Biochemist: A proline sits in a helix at this site on the target, a winged helix-turn-helix transcriptional regulator from Alphaproteobacteria.
The target: MLDPTLAALSDPNRRAILARLAEGEATVAEIAAPLPISQPAVSHHLKVLEEAGLILRRVDGQRRPCRIAPDALAPLEAWITRLRSAMEHNYQHLDAILAEAPEGD
The starting nanobody, numbered sequentially: QVQLVESGGGLVQAGGSLRLSCAASGNISKEKVYGWYRQTPGSQRELVATIGYDAGDEAGNTNYVDSVKGRFTISGDNAKNTVYLQMSSLKPEDTAVYYCNLDQFDEYSGSEYDYWGQGTQVTVSS

Computed backbone of the complex, before any changes:
Amino acid sequence: MLDPTLAALSDPNRRAILARLAEGEATVAEIAAPLPISQPAVSHHLKVLEEAGLILRRVDGQRRPCRIAPDALAPLEAWITRLRSAMEHNYQHLDAILAEAPEGD
Amino acid sequence: QVQLVESGGGLVQAGGSLRLSCAASGNISKEKVYGWYRQTPGSQRELVATIGYDAGDEAGNTNYVDSVKGRFTISGDNAKNTVYLQMSSLKPEDTAVYYCNLDQFDEYSGSEYDYWGQGTQVTVSS
């Protein structure tokens, strides 16, 4: 769903967390280590990302690694693709008009 | 071992208020996040609000989902290991079982521990 995805991505810390998870799965401690935010703050952001369907968590003993969910960005990608295709069609139409326009001096 | 006990649920008319409580007992860490979640039949649990504590921080950092901002307030008494959810301007769509959650962190090992209460029913009549 597009709106929950956009809301989750609106925060710079959540985008930084996703960038880290794009490199591989990570625990709260591993995510927090390079960021200027605490483990509880990271944990909150992960709850928001999980609610939006952007990440998955698993249990591995006393560790709870997170990873990006399969197809997490599909709604956003689909929306961007539709917008870009519409813009491409407008450019093709304009190019055709400009190619037929008389050349002035 | 940690136990979470919710209380304060019940039946209330639309526009009314309720205060939920969650008392945590057992070995509670300095670094932790309490959360309130809610669930309706046939749906996944959804996040409502959190309050997070760093080591030595008694005030806590609060966060809310958009649907409850301005209506719900999460607060805590860290000395008593108790958190509250003050719910105001209640709507029929707030009807759900509300669960308390606690995530604890070991500051040295990076271990996480996750606990849930049994839930308390909130019913908002139209």

Structural biologist: That proline is P40, with S43, H44 and K47 further along its helix and Q62, R63 and R64 in a loop. All structures and binding effects here are predictions and may be mistaken.

Biochemist: What does the binder's E31D/Y113I do, in CDR1 and CDR3?

Structural biologist: It is predicted to weaken binding. E31 hydrogen-bonds to the target's Q39, and Y113 to Q62. Shorter side chains may fall short, but no reliable pose emerges.

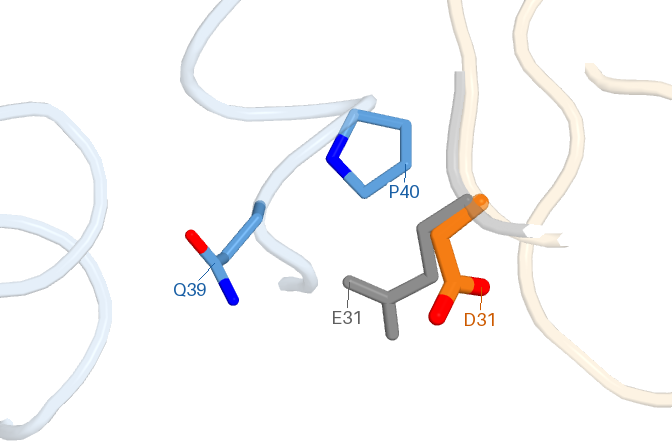
E31D near Q39 and P40, overlaid on the earlier pose, with the old side chain gray, the new orange and the target blue. Throughout, dashed lines are the polar contacts of just the one model drawn; the text counts only contacts that most of the models share.

Biochemist: And G110D/D114S, both in CDR3?

Structural biologist: It scores below the incumbent, still the starting design. G110 only grazes the target's A29, whereas D114 forms a salt bridge with R64. Serine cannot supply that charge, a possible cause, though the pose is uncertain.

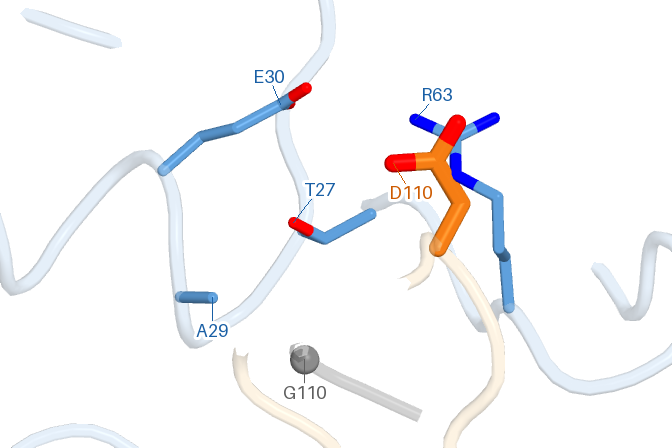
G110D on the earlier pose, beside T27, A29, E30 and R63.

Biochemist: T50H/D54V, in CDR2?

Structural biologist: The predicted effect is negative. T50 hydrogen-bonds to the target's H44, and D54 to S38. Histidine is bulkier and valine nonpolar, but their placement is unresolved.

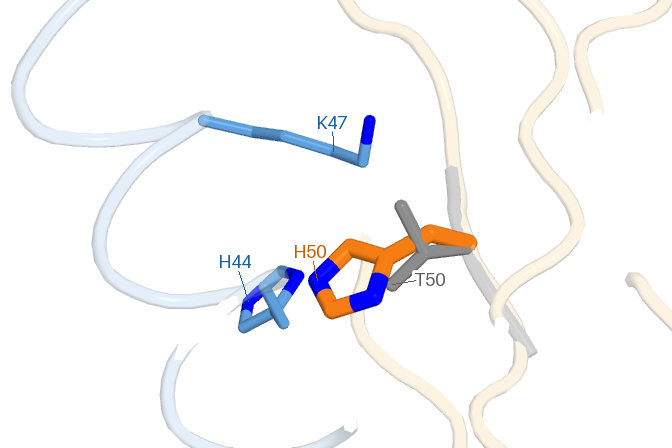
T50H on the earlier pose, with H44 and K47.

Biochemist: What about E31I/G110D?

Structural biologist: It is expected to enhance affinity greatly and becomes the incumbent. I31 gives up the Q39 hydrogen bond but stays against P40, whose nonpolar ring suits isoleucine. D110 rests on the target's T27 and R63, forming a salt bridge with the arginine despite E30's like charge nearby. Elsewhere, D54's hydrogen bond becomes simple packing. Either substitution could drive the gain.

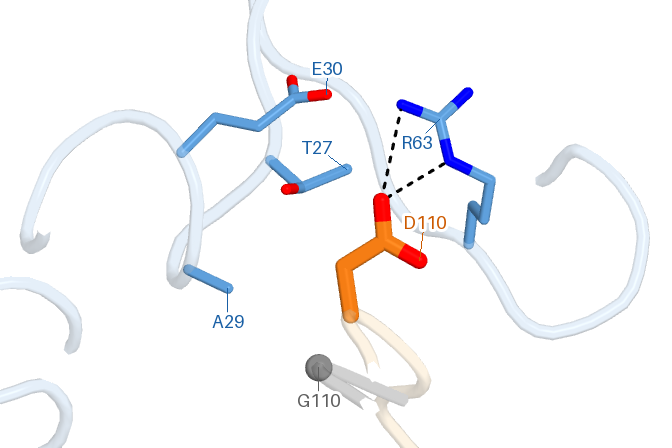
G110D among T27, A29, E30 and R63.

Biochemist: D54L/Y113F?

Structural biologist: This is predicted to impair binding. L54 touches P40 as well as S38, while F113 stays against Q62 without the hydroxyl to hydrogen-bond to it. That loss may outweigh the added packing.

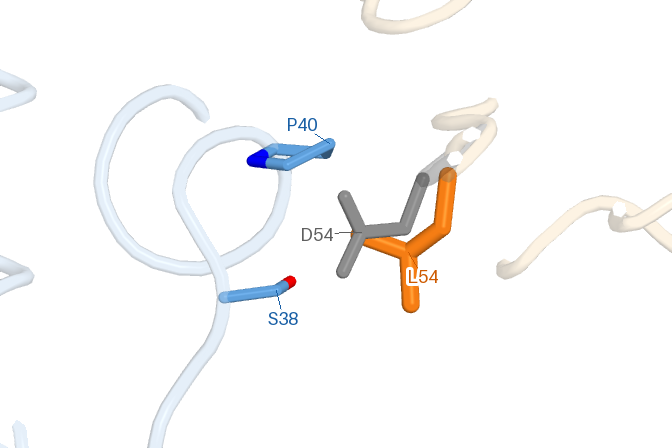
D54L beside S38 and P40.

Biochemist: How does V33D/D103E fare, in CDR1 and CDR3?

Structural biologist: It scores far below the incumbent. V33 lies against P40, and D103 pairs with K47. A charge beside proline or an overlong acid could be responsible, but there is no trustworthy pose to consult.

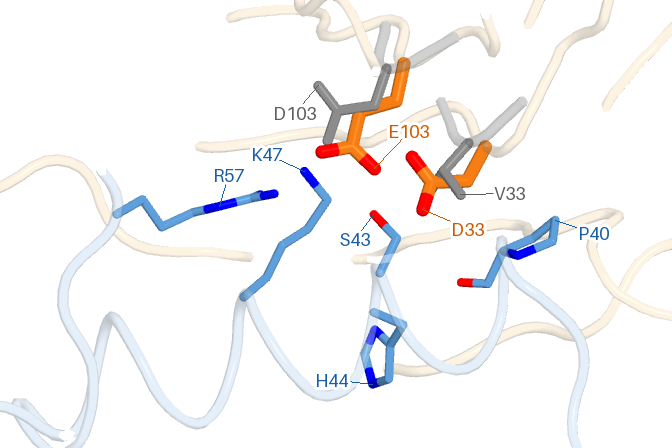
V33D/D103E on the earlier pose, with P40, S43, H44, K47 and R57.

Biochemist: And V33N/S111Y?

Structural biologist: It is predicted to strengthen binding, so both substitutions carry forward. N33 keeps the P40 contact, and its neutral amide hydrogen-bonds to S43. In CDR3, Y111 trades serine's hydrogen bond to Q62 for broader packing against Q62 and R63. The binder's framework Y37 also meets K47. Both new side chains plausibly help.

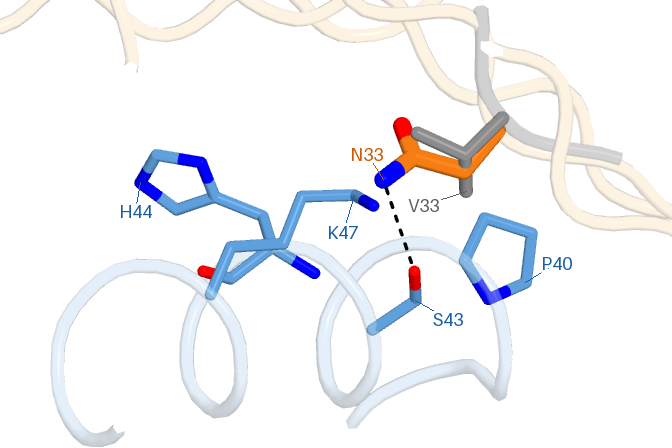
V33N with P40, S43, H44 and K47.

Biochemist: F105Q/Y113Q, within CDR3?

Structural biologist: The predicted effect is strongly negative. F105 covers the target's V28, Q39 and S43, and Y113 leans on Q62. Flexible glutamines probably replace those rings poorly, though the pose is unclear.

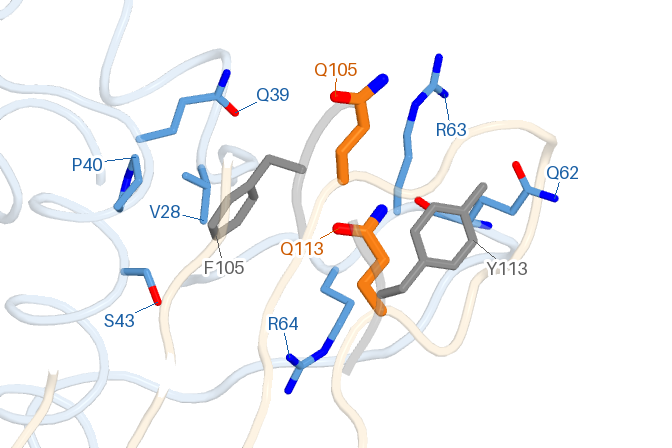
F105Q/Y113Q on the earlier pose, with V28, Q39, P40, S43 and Q62 through R64.

Biochemist: Y53K/D54T, in CDR2?

Structural biologist: It is expected to reduce affinity sharply. Y53 merely brushes P40, and D54 touches S38. The variant has no dependable pose, and such modest contacts hardly explain the drop.

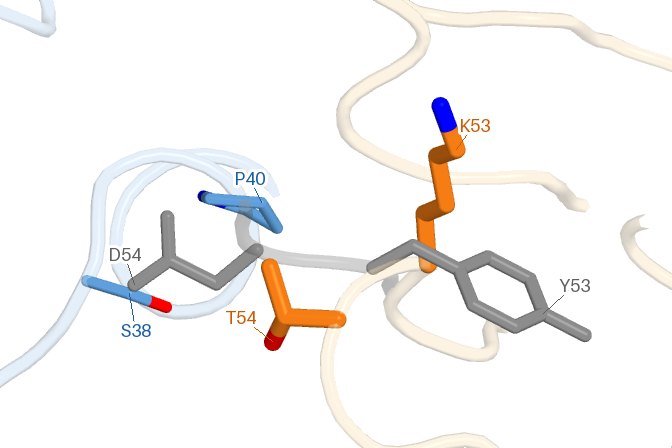
Y53K/D54T on the earlier pose, near S38 and P40.

Biochemist: What happens with N33L/F105N?

Structural biologist: It scores well below the incumbent. Leucine cannot reproduce N33's hydrogen bond to S43, and asparagine lacks F105's broad nonpolar face. Either could matter; the placement is uncertain.

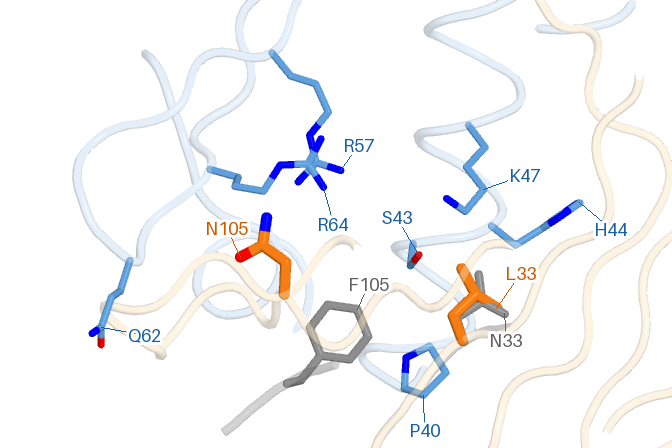
N33L/F105N on the earlier pose, with P40, S43, H44, K47, R57, Q62 and R64.

Biochemist: Y108D/Y113W, both in CDR3?

Structural biologist: This is predicted to improve binding and becomes the incumbent. Position 108 makes no lasting target contact with either residue. Y113 by now only rests against Q62, whereas W113 also hydrogen-bonds to it, and the binder's T50 gains contact with K47. Tryptophan, a large ring with a hydrogen-bond donor, is the likelier contributor, though it is not isolated.

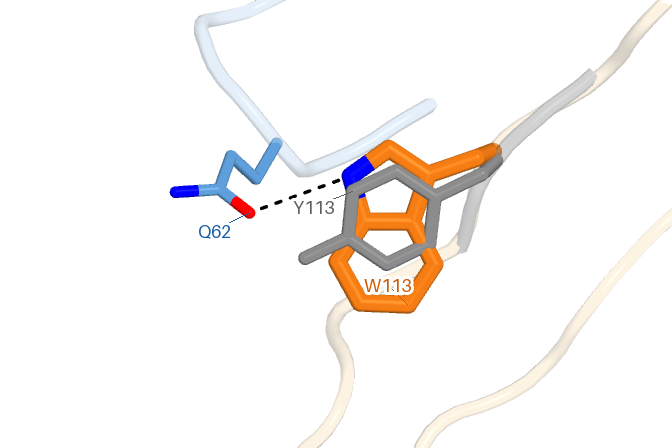
Y113W beside Q62.

Biochemist: T50N/F105I?

Structural biologist: It is predicted to weaken binding substantially. T50 bonds to H44 and touches K47, while F105 spans V28, Q39 and S43. No convincing pose results. Perhaps greasiness cannot replace the ring's shape, although F105 never changes alone.

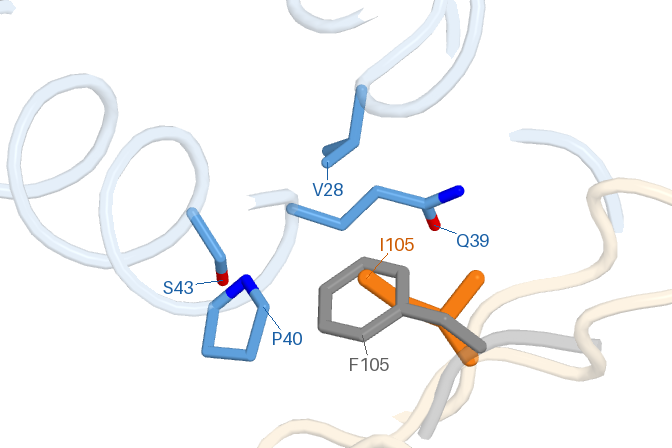
F105I with V28, Q39, P40 and S43.

Biochemist: And K32V/E112T, in CDR1 and CDR3?

Structural biologist: The predicted effect is heavily negative. Position 32 just skims P40 either way. E112 packs against V28 and R64 and hydrogen-bonds to the backbones of V28 and Q62; T112 makes only a backbone hydrogen bond to R64. W113's bond to Q62 also goes, suggesting that glutamate's reach anchors this loop.

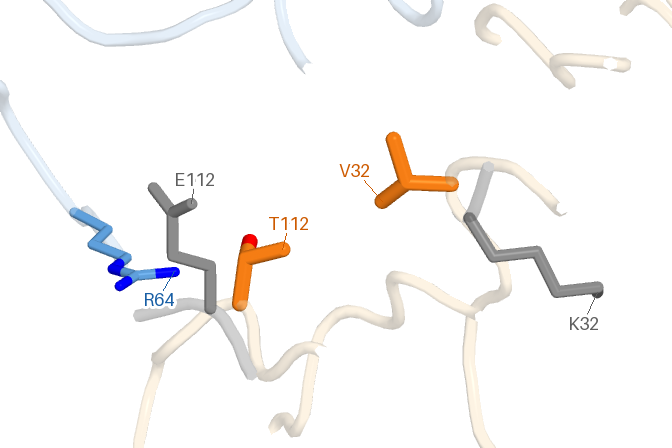
K32V/E112T with R64, the old binder overlaid on the new pose.

Biochemist: D103L/Y111I, in CDR3?

Structural biologist: It is expected to reduce affinity considerably. Leucine forfeits D103's salt bridge with K47 and hydrogen bond to S43, scarcely reaching the target. I111 keeps Q62 but loses R63, and the binder's Y37 and T50 both leave K47. Losing the lysine's charge partner is a plausible cause.

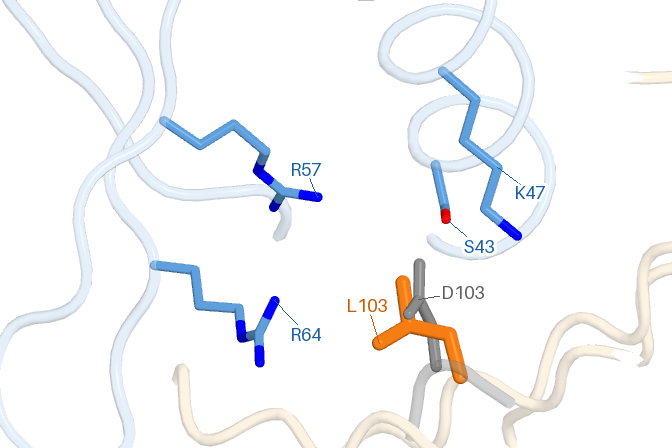
D103L with S43, K47, R57 and R64.

Biochemist: D103E/D110S?

Structural biologist: It scores far below the incumbent. Serine removes the charge that pairs with R63, and glutamate lengthens the acid serving S43 and K47. The pose is unreliable, but both D103E variants fare badly, hinting that length matters alongside charge.

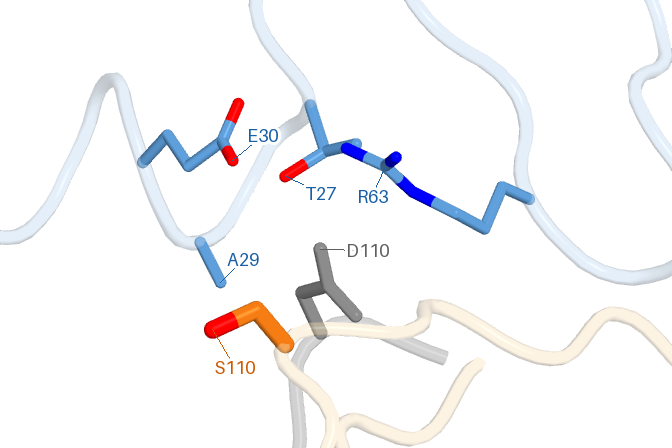
D110S with T27, A29, E30 and R63.

Biochemist: What about I31V/Y53D, in CDR1 and CDR2?

Structural biologist: It is predicted to impair binding severely. V31 still sits against P40, and D53 grazes it as tyrosine does. Only T50's contact with K47 disappears, so the contacts leave this large effect mostly unexplained.

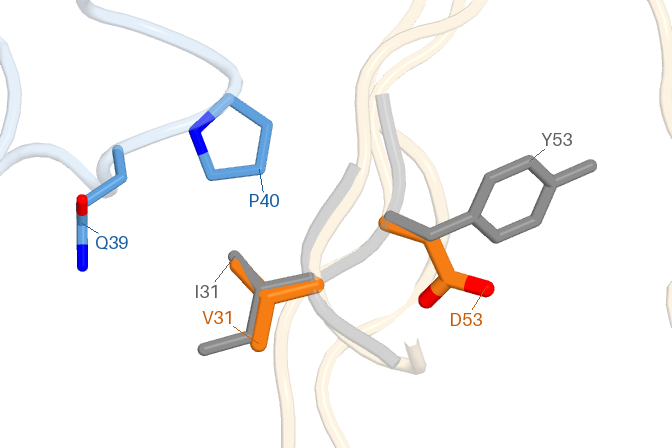
I31V/Y53D near Q39 and P40.

Biochemist: Which design is best overall?

Structural biologist: The one carrying E31I/V33N/Y108D/G110D/S111Y/Y113W. It scores far above the start, with a confidently modelled interface.
Its sequence: QVQLVESGGGLVQAGGSLRLSCAASGNISKIKNYGWYRQTPGSQRELVATIGYDAGDEAGNTNYVDSVKGRFTISGDNAKNTVYLQMSSLKPEDTAVYYCNLDQFDEDSDYEWDYWGQGTQVTVSS

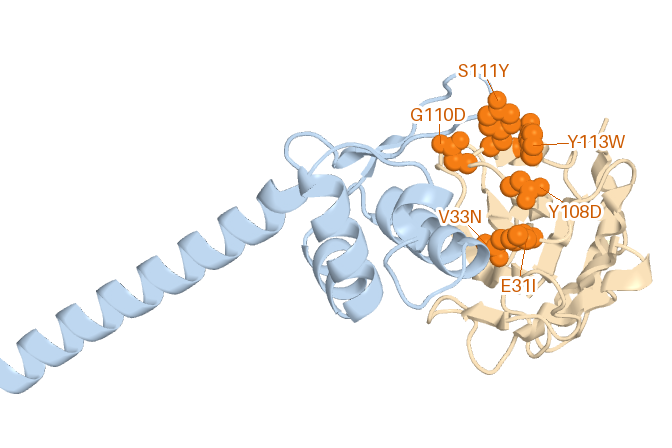
The final complex, target pale blue and binder pale orange, with side chains that differ from the start as orange spheres.

Biochemist: So what does this target want from a binder?

Structural biologist: Along the target's helix, the predictions favor nonpolar I31 against P40, neutral N33 bonding to S43, small polar T50 at H44, and the short acid D103 at S43 and K47. They favor aromatic F105 across V28, Q39 and S43. At the target's loop, they favor acidic D110 and D114 for R63 and R64, long E112 reaching V28, and the rings of Y111 and W113 against Q62, the latter also hydrogen-bonding.

They argue against removing those acids, lengthening D103, replacing those rings with smaller side chains, or charging positions 33 and 53 beside P40. Because substitutions come in pairs, each single-position preference remains an inference.